# Designing a minibinder against a bacterial nucleotidyltransferase domain-containing protein

A site built mostly from loops posed a chemical problem: its charged side chains and exposed backbone could already hydrogen-bond with water, and a binder had to make up for any water it displaced. The target was a bacterial nucleotidyltransferase domain-containing protein, and the binder was a 64-residue helical design. All structures and binding effects were computed rather than measured, and could be mistaken.

Target sequence: MAATLTRDVEEVRRIVLDALRGQAARVFLFGSYARGEARPTSDIDVAILPVAPLTRGTLSLLRERLEESSVASEVDLVDLSDADEALRARVFQEGIEWSASGSV

Starting binder sequence: NQQIQIFQKLIEEANELLGELYQIFKEKYGAESKQAREMLDLWKFVFRKILKPIDDALEEAAQQ

The predicted pose of the binder on its target:
């Protein structure tokens, strides 16, 4: 169970960071996975904070990649530039920032 | 509640079986095959439309 949850999150992280490669954005895991409260059926909540505008179509392609993946859970992608203040605050308070591949 | 925990474990086992069926289809037909893609779609449909809603309801009941 714990190994499966870790595998799913790692796969989502890989897909998200690959899709955003070369773009100025910060990425956070938040929600039940970030709080350590996830169940095997929990959604995986991911927030993206563009520092500069994303290339057109980036988020659409990312959603397609996630849907084609072996991760059965829904991945909820939130664009923090469009989020209300309460959601932004929650992400900054509980979120775990993802670094580029090759992190130690 | 003991009954709720039993049903939640059955939900987890059903999900594991669906994932195993997907792996079997990938091995038999190839990861890029129509058969493997259709099994992946079925797994995600069942997970999101059936397993998760039932598990959520059981978790809510456990909180009462």
């Amino acid at each position: 169970m714990a190994a499966t949850l870790t595998r799913d999150v790692e796969e989502v992280r890989r897909i998200v960071l690959d899709a955003l490669r070369g773009q100025a954005a910060r990425v956070f895991l938040f929600g039940s996975y970030a709080r350590g409260e996830a169940r095997p059926t929990s959604d995986i909540d991911v927030a993206i904070l563009p520092v500069a505008p994303l290339t057109r179509g980036t988020l659409s392609l990312l959603r397609e990649r996630l849907e084609e993946s072996s991760v059965a859970s829904e991945v909820d992608l939130v664009d923090l530039s469009d989020a209300d203040e309460a959601l932004r605050a929650r992400v900054f308070q509980e979120g775990i920032e993802w670094s580029a591949s090759g992190s130690v | 509640n003991q009954q709720i925990q039993i049903f939640q474990k059955l939900i987890e086992e059903a999900n594991e079986l669906l994932g195993e069926l997907y792996q079997i289809f990938k091995e038999k037909y190839g990861a890029e095959s129509k058969q493997a893609r259709e099994m992946l779609d079925l797994w995600k449909f069942v997970f999101r439309k059936i397993l998760k809603p039932i598990d959520d309801a059981l978790e809510e009941a456990a909180q009462q």

Every mutation was in the binder. Each mutant was compared with the parent sequence, the best design up to that point, and replaced it only by ranking better.

## 1. K9E/E38A/F47H

K9E/E38A/F47H ranked about level with the parent sequence and was not kept. Histidine preserved the phenylalanine's contacts with target T41, A72 and S73 and added a hydrogen bond to the T41 backbone, while binder K44 lost some backbone bonds. One ring apparently could replace the other. Binder positions 9 and 38 made no persistent contact.

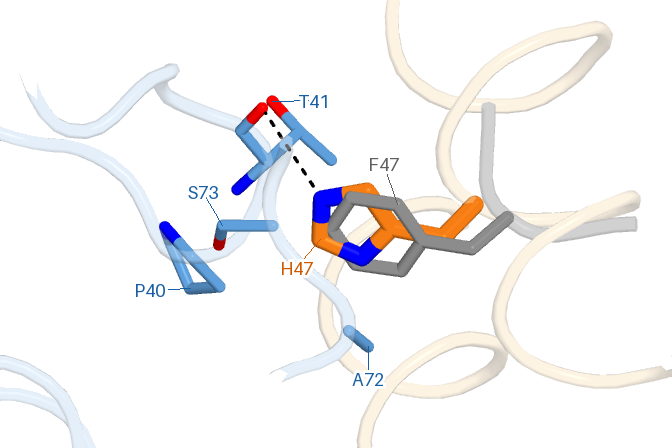
F47H beside target P40, T41, A72 and S73, with the old side chain gray, the new one orange and target residues blue. In every panel, a dashed line is a polar contact in that particular model; some don't hold up in repeat predictions, and the text doesn't count them.

## 2. K44E/R48Q/E59L

With K44E/R48Q/E59L, predicted affinity was far lower. In the parent sequence, K44 had hydrogen-bonded to the backbone of target L66, E67, S69 and V71, and binder R48 had formed a salt bridge with target E67. The mutant could not be placed reliably, but removing positive charge from beside carbonyls and carboxylates was a likely cause.

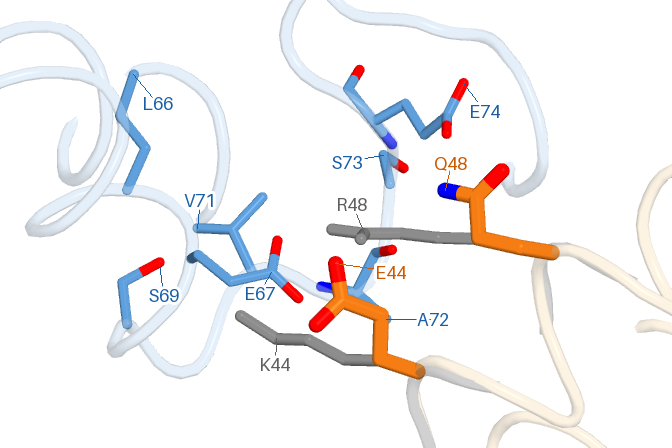
K44E and R48Q, overlaid on the parent sequence's pose, near target E67, S69, V71 and E74.

## 3. I11V/L40E/K44F/D55R

I11V/L40E/K44F/D55R ranked far worse, and its binding geometry was uncertain. The old contacts suggested several problems: phenylalanine could not donate lysine's hydrogen bonds, L40E brought an acid toward target E68, and D55R replaced the salt-bridge partner of target R39 with a like charge.

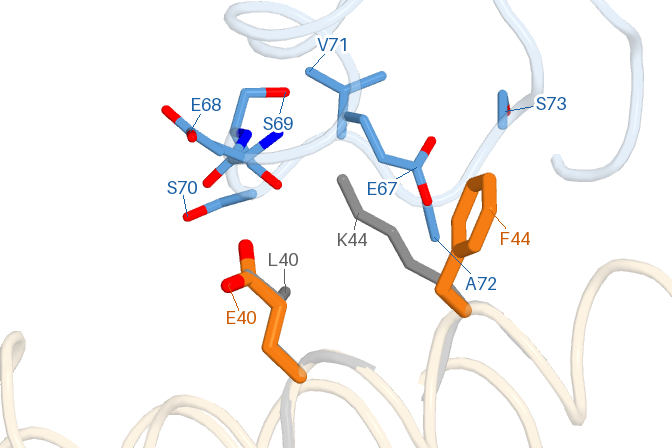
K44F and L40E, superimposed on the parent sequence's pose, along target E67 to S73.

## 4. E59Y

E59Y left predicted affinity essentially unchanged. Tyrosine lay against target R39, as glutamate had. That arginine exchanged a salt bridge with binder E12 for one with binder D56, plausibly an even trade.

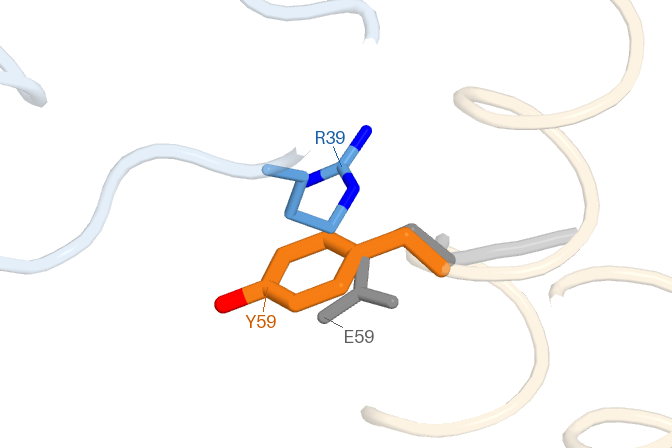
E59Y beside target R39.

## 5. N15V/G19S/Q23E

N15V/G19S/Q23E ranked better and became the parent sequence. None of these first-helix positions had previously held a consistent contact. Now valine rested against target P40, a suitable nonpolar partner, and serine hydrogen-bonded to target R7, while the glutamate made no firm contact. The wider interface probably helped, although no mutation was tested alone.

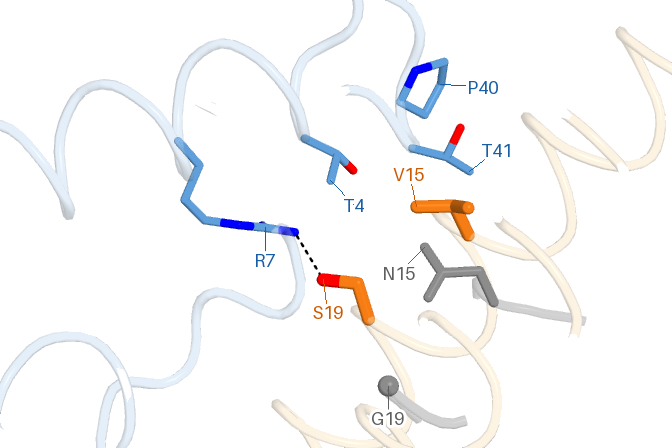
N15V and G19S with target T4, R7, P40 and T41.

## 6. Q8L/L40I/F47L/R48K

Predicted affinity for Q8L/L40I/F47L/R48K was lower. Binder K48 kept a salt bridge to target E74 but lost arginine's links to E67 and the A72 backbone, perhaps because lysine could span fewer partners. F47L gave up target P40 and S73. The other two mutations preserved their positions' contacts, making them less likely causes.

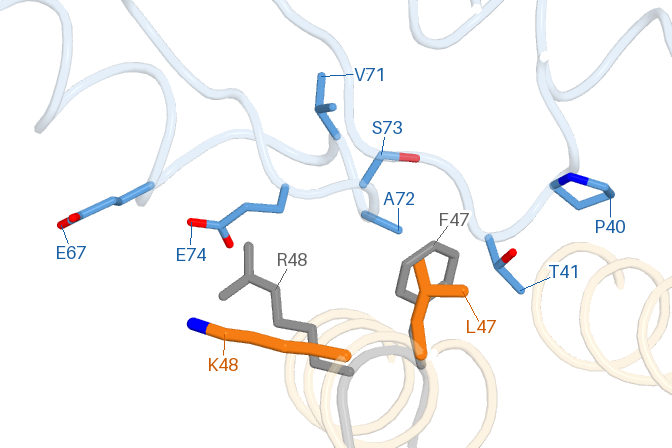
F47L and R48K with target P40, E67, A72, S73 and E74.

## 7. W43Y

The W43Y mutant had higher predicted affinity and was carried forward. Both rings, on the second helix, sat against target A72, so the contacts did not explain the gain. A smaller ring bearing a hydroxyl may have suited this polar loop better.

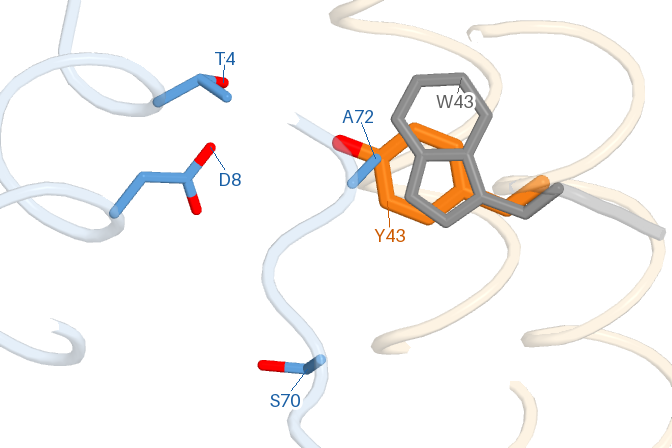
W43Y with target T4, D8, S70 and A72.

## 8. E60A

E60A made no appreciable difference to the ranking. Near the end of the second helix, neither side chain engaged the target, so this charge appeared dispensable.

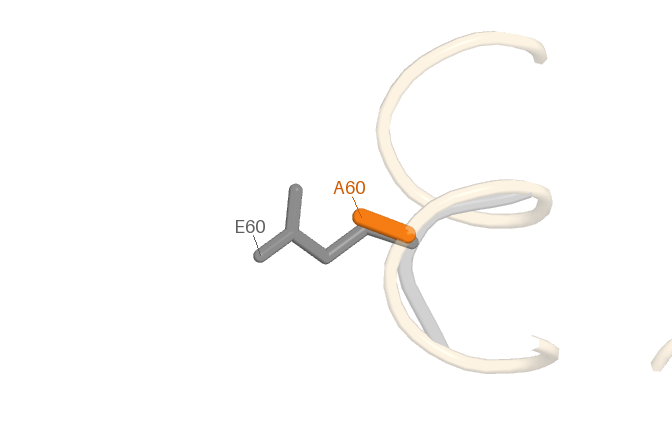
E60A, with no target residue close enough to draw.

## 9. Q8L/V15A/K44R/F47Y

Q8L/V15A/K44R/F47Y ranked far worse and gave no dependable model of the complex. V15A shortened a side chain that had touched target P40, K44R put a bulkier group where lysine had bonded to the target's E67 and S69 backbone, and F47Y added a hydroxyl to a ring within the interface. Any could have contributed.

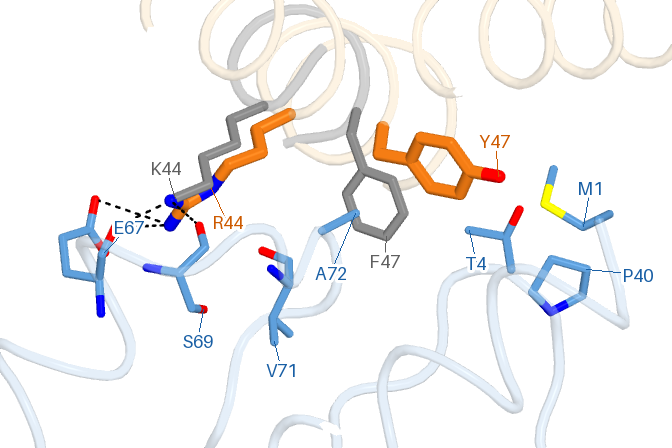
K44R and F47Y near target P40, E67, S69 and A72.

## 10. Q8E/F47N/D55E

For Q8E/F47N/D55E, predicted affinity was much lower, and the new contacts could not be established. F47N removed the ring spanning target P40, T41, A72 and S73. D55E kept its charge, but the extra length may have disturbed the bonds to target R39 and T41.

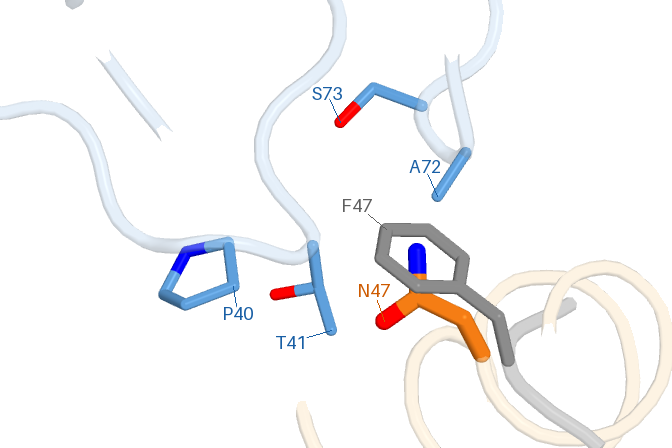
F47N with target P40, T41, A72 and S73.

## 11. Y43G/L51S/K52L

The Y43G/L51S/K52L mutant ranked far worse, with its placement unresolved. It lacked the ring that had met target A72 and the amine that had bonded to target D43 and the T41 backbone. Glycine and serine may also have destabilized the second helix.

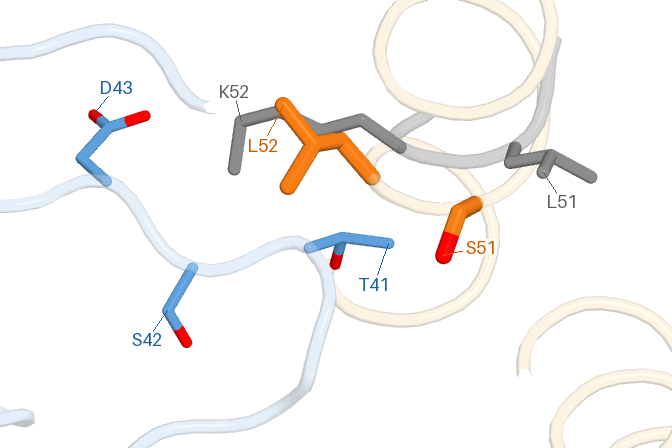
K52L and L51S, overlaid on the parent sequence's pose, beside target T41, S42 and D43.

## 12. K9Q

After K9Q, predicted affinity stayed about the same. Neither lysine nor glutamine at this first-helix position made a lasting contact with the target, which probably explained the tolerance.

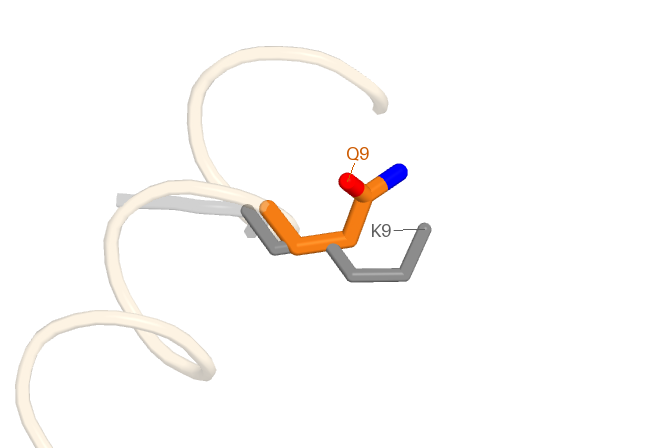
K9Q, with no target residue within drawing distance.

## 13. E23A/F47W/E59A

E23A/F47W/E59A ranked far worse. Tryptophan still reached target T41, A72 and S73 but lost P40, and the alanines removed glancing contacts with target R7 and R39. An oversized ring, weaker attraction to those arginines, or both could have been responsible.

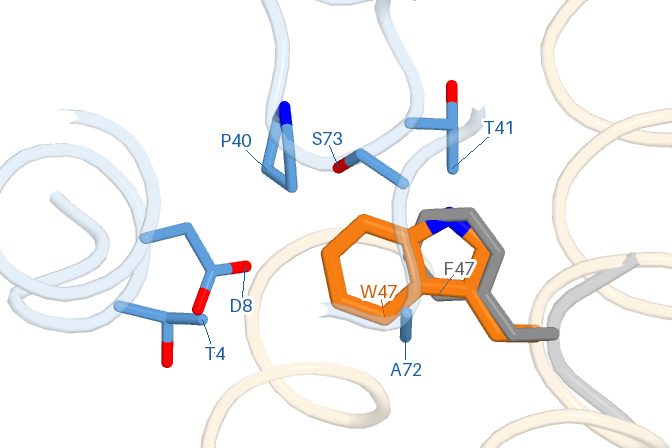
F47W among target P40, T41, A72 and S73.

## 14. F47V

F47V gave much lower predicted affinity. Valine retained target T41 and A72 but no longer reached P40 or S73. On the first helix, binder Q8 also lost target R39, and binder E12 lost target P40. In this background, the ring seemed to help seat both helices.

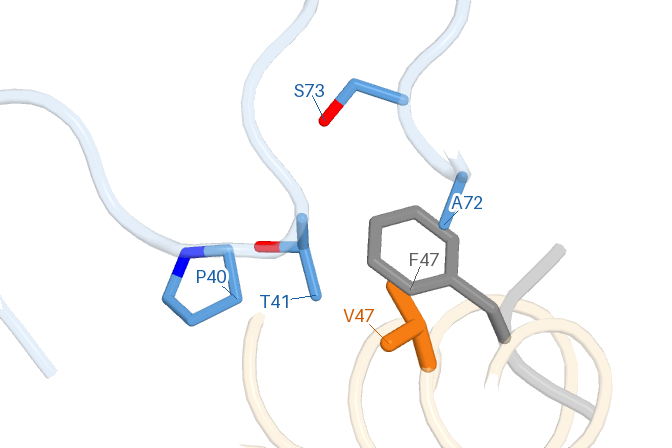
F47V with target P40, T41, A72 and S73.

## 15. L51A

L51A ranked worse. Leucine and alanine both only grazed target T41, yet binder E12 lost its salt bridge to target R39 and binder V15 lost contact with target P40. The leucine may therefore have acted indirectly, bracing the first helix from the second.

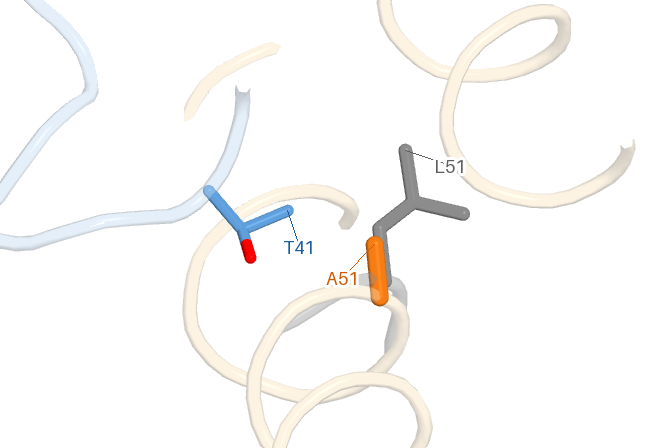
L51A beside target T41.

## 16. S19D/F47V/A57R/E59Q

S19D/F47V/A57R/E59Q ranked better and became the parent sequence. Aspartate turned serine's hydrogen bond with target R7 into a salt bridge. Binder Q59 settled against target R39, binder R48 added backbone bonds to target V71 and S73, and binder R57 stayed out of the interface. Valine only brushed the target, and binder K52 lost its polar bonds.

Because F47V alone had been so costly, the accompanying mutations evidently compensated. The new salt bridge was a plausible reason, but S19D was never isolated.

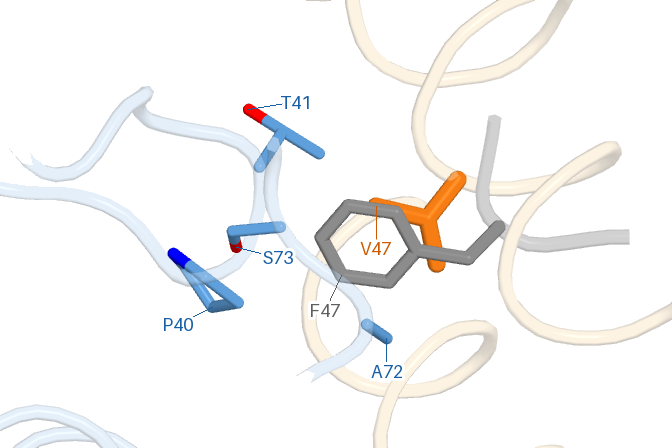
F47V in this mutant, with target P40, T41, A72 and S73.

## 17. R48G/L51D/D55G

Predicted affinity for R48G/L51D/D55G was far lower, and no trustworthy binding arrangement emerged. The glycines removed side chains that had formed salt bridges with target E67, E74 and R39, and probably loosened the helix. L51D put a charge where leucine had seemed to provide support.

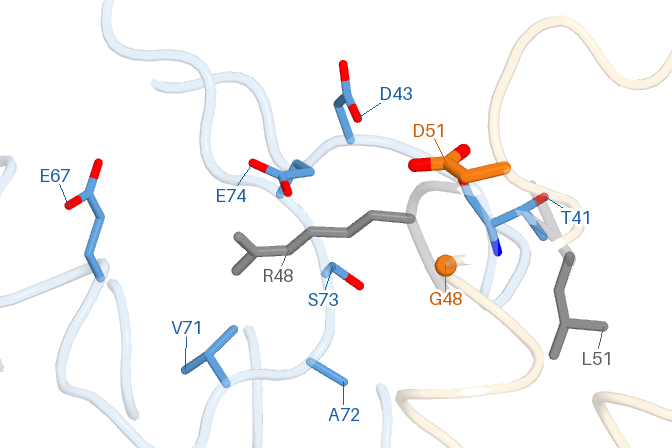
R48G and L51D near target T41, D43, E67 and E74.

## The final design and what the predictions favored

Mutant 16 was the best overall, ranking far better than the start with a confidently predicted interface. Relative to the start, it carried N15V/G19D/Q23E/W43Y/F47V/A57R/E59Q.

Final binder sequence: NQQIQIFQKLIEEAVELLDELYEIFKEKYGAESKQAREMLDLYKFVVRKILKPIDDRLQEAAQQ

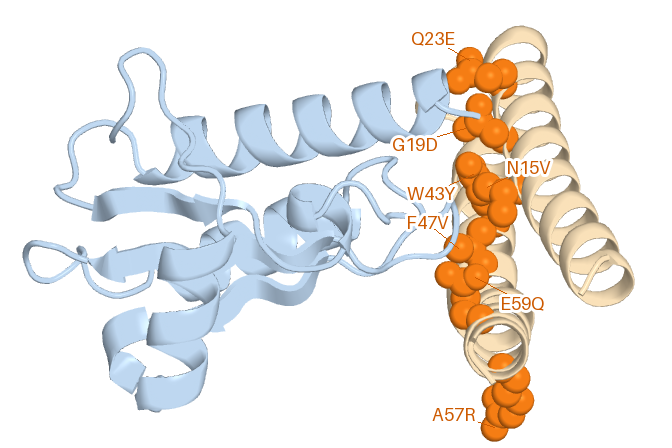
The final complex, with the target pale blue, the binder pale orange and side chains that differ from the start as orange spheres.

The predictions favored a binder that matched the site's charges. Binder K44 and R48 supplied positive hydrogen-bond donors to the acidic stretch from target E67 to E74, including its backbone. Acids at binder positions 12 and 55 paired with target R39, and one at binder position 19 paired with target R7.

Around these, the favored binder residues were a small nonpolar V15 against target P40, tyrosine rather than tryptophan at position 43, and a supporting L51. Binder position 47 depended on context: phenylalanine and histidine both served, while valine succeeded only alongside other mutations. Binder positions 9, 38 and 60 tolerated the changes tried.

The predictions argued against shrinking binder F47 or L51 alone. On the less direct evidence of combined mutations, they also disfavored removing or reversing the charges at binder positions 44, 48 and 55, and putting glycine into the second helix's binding face.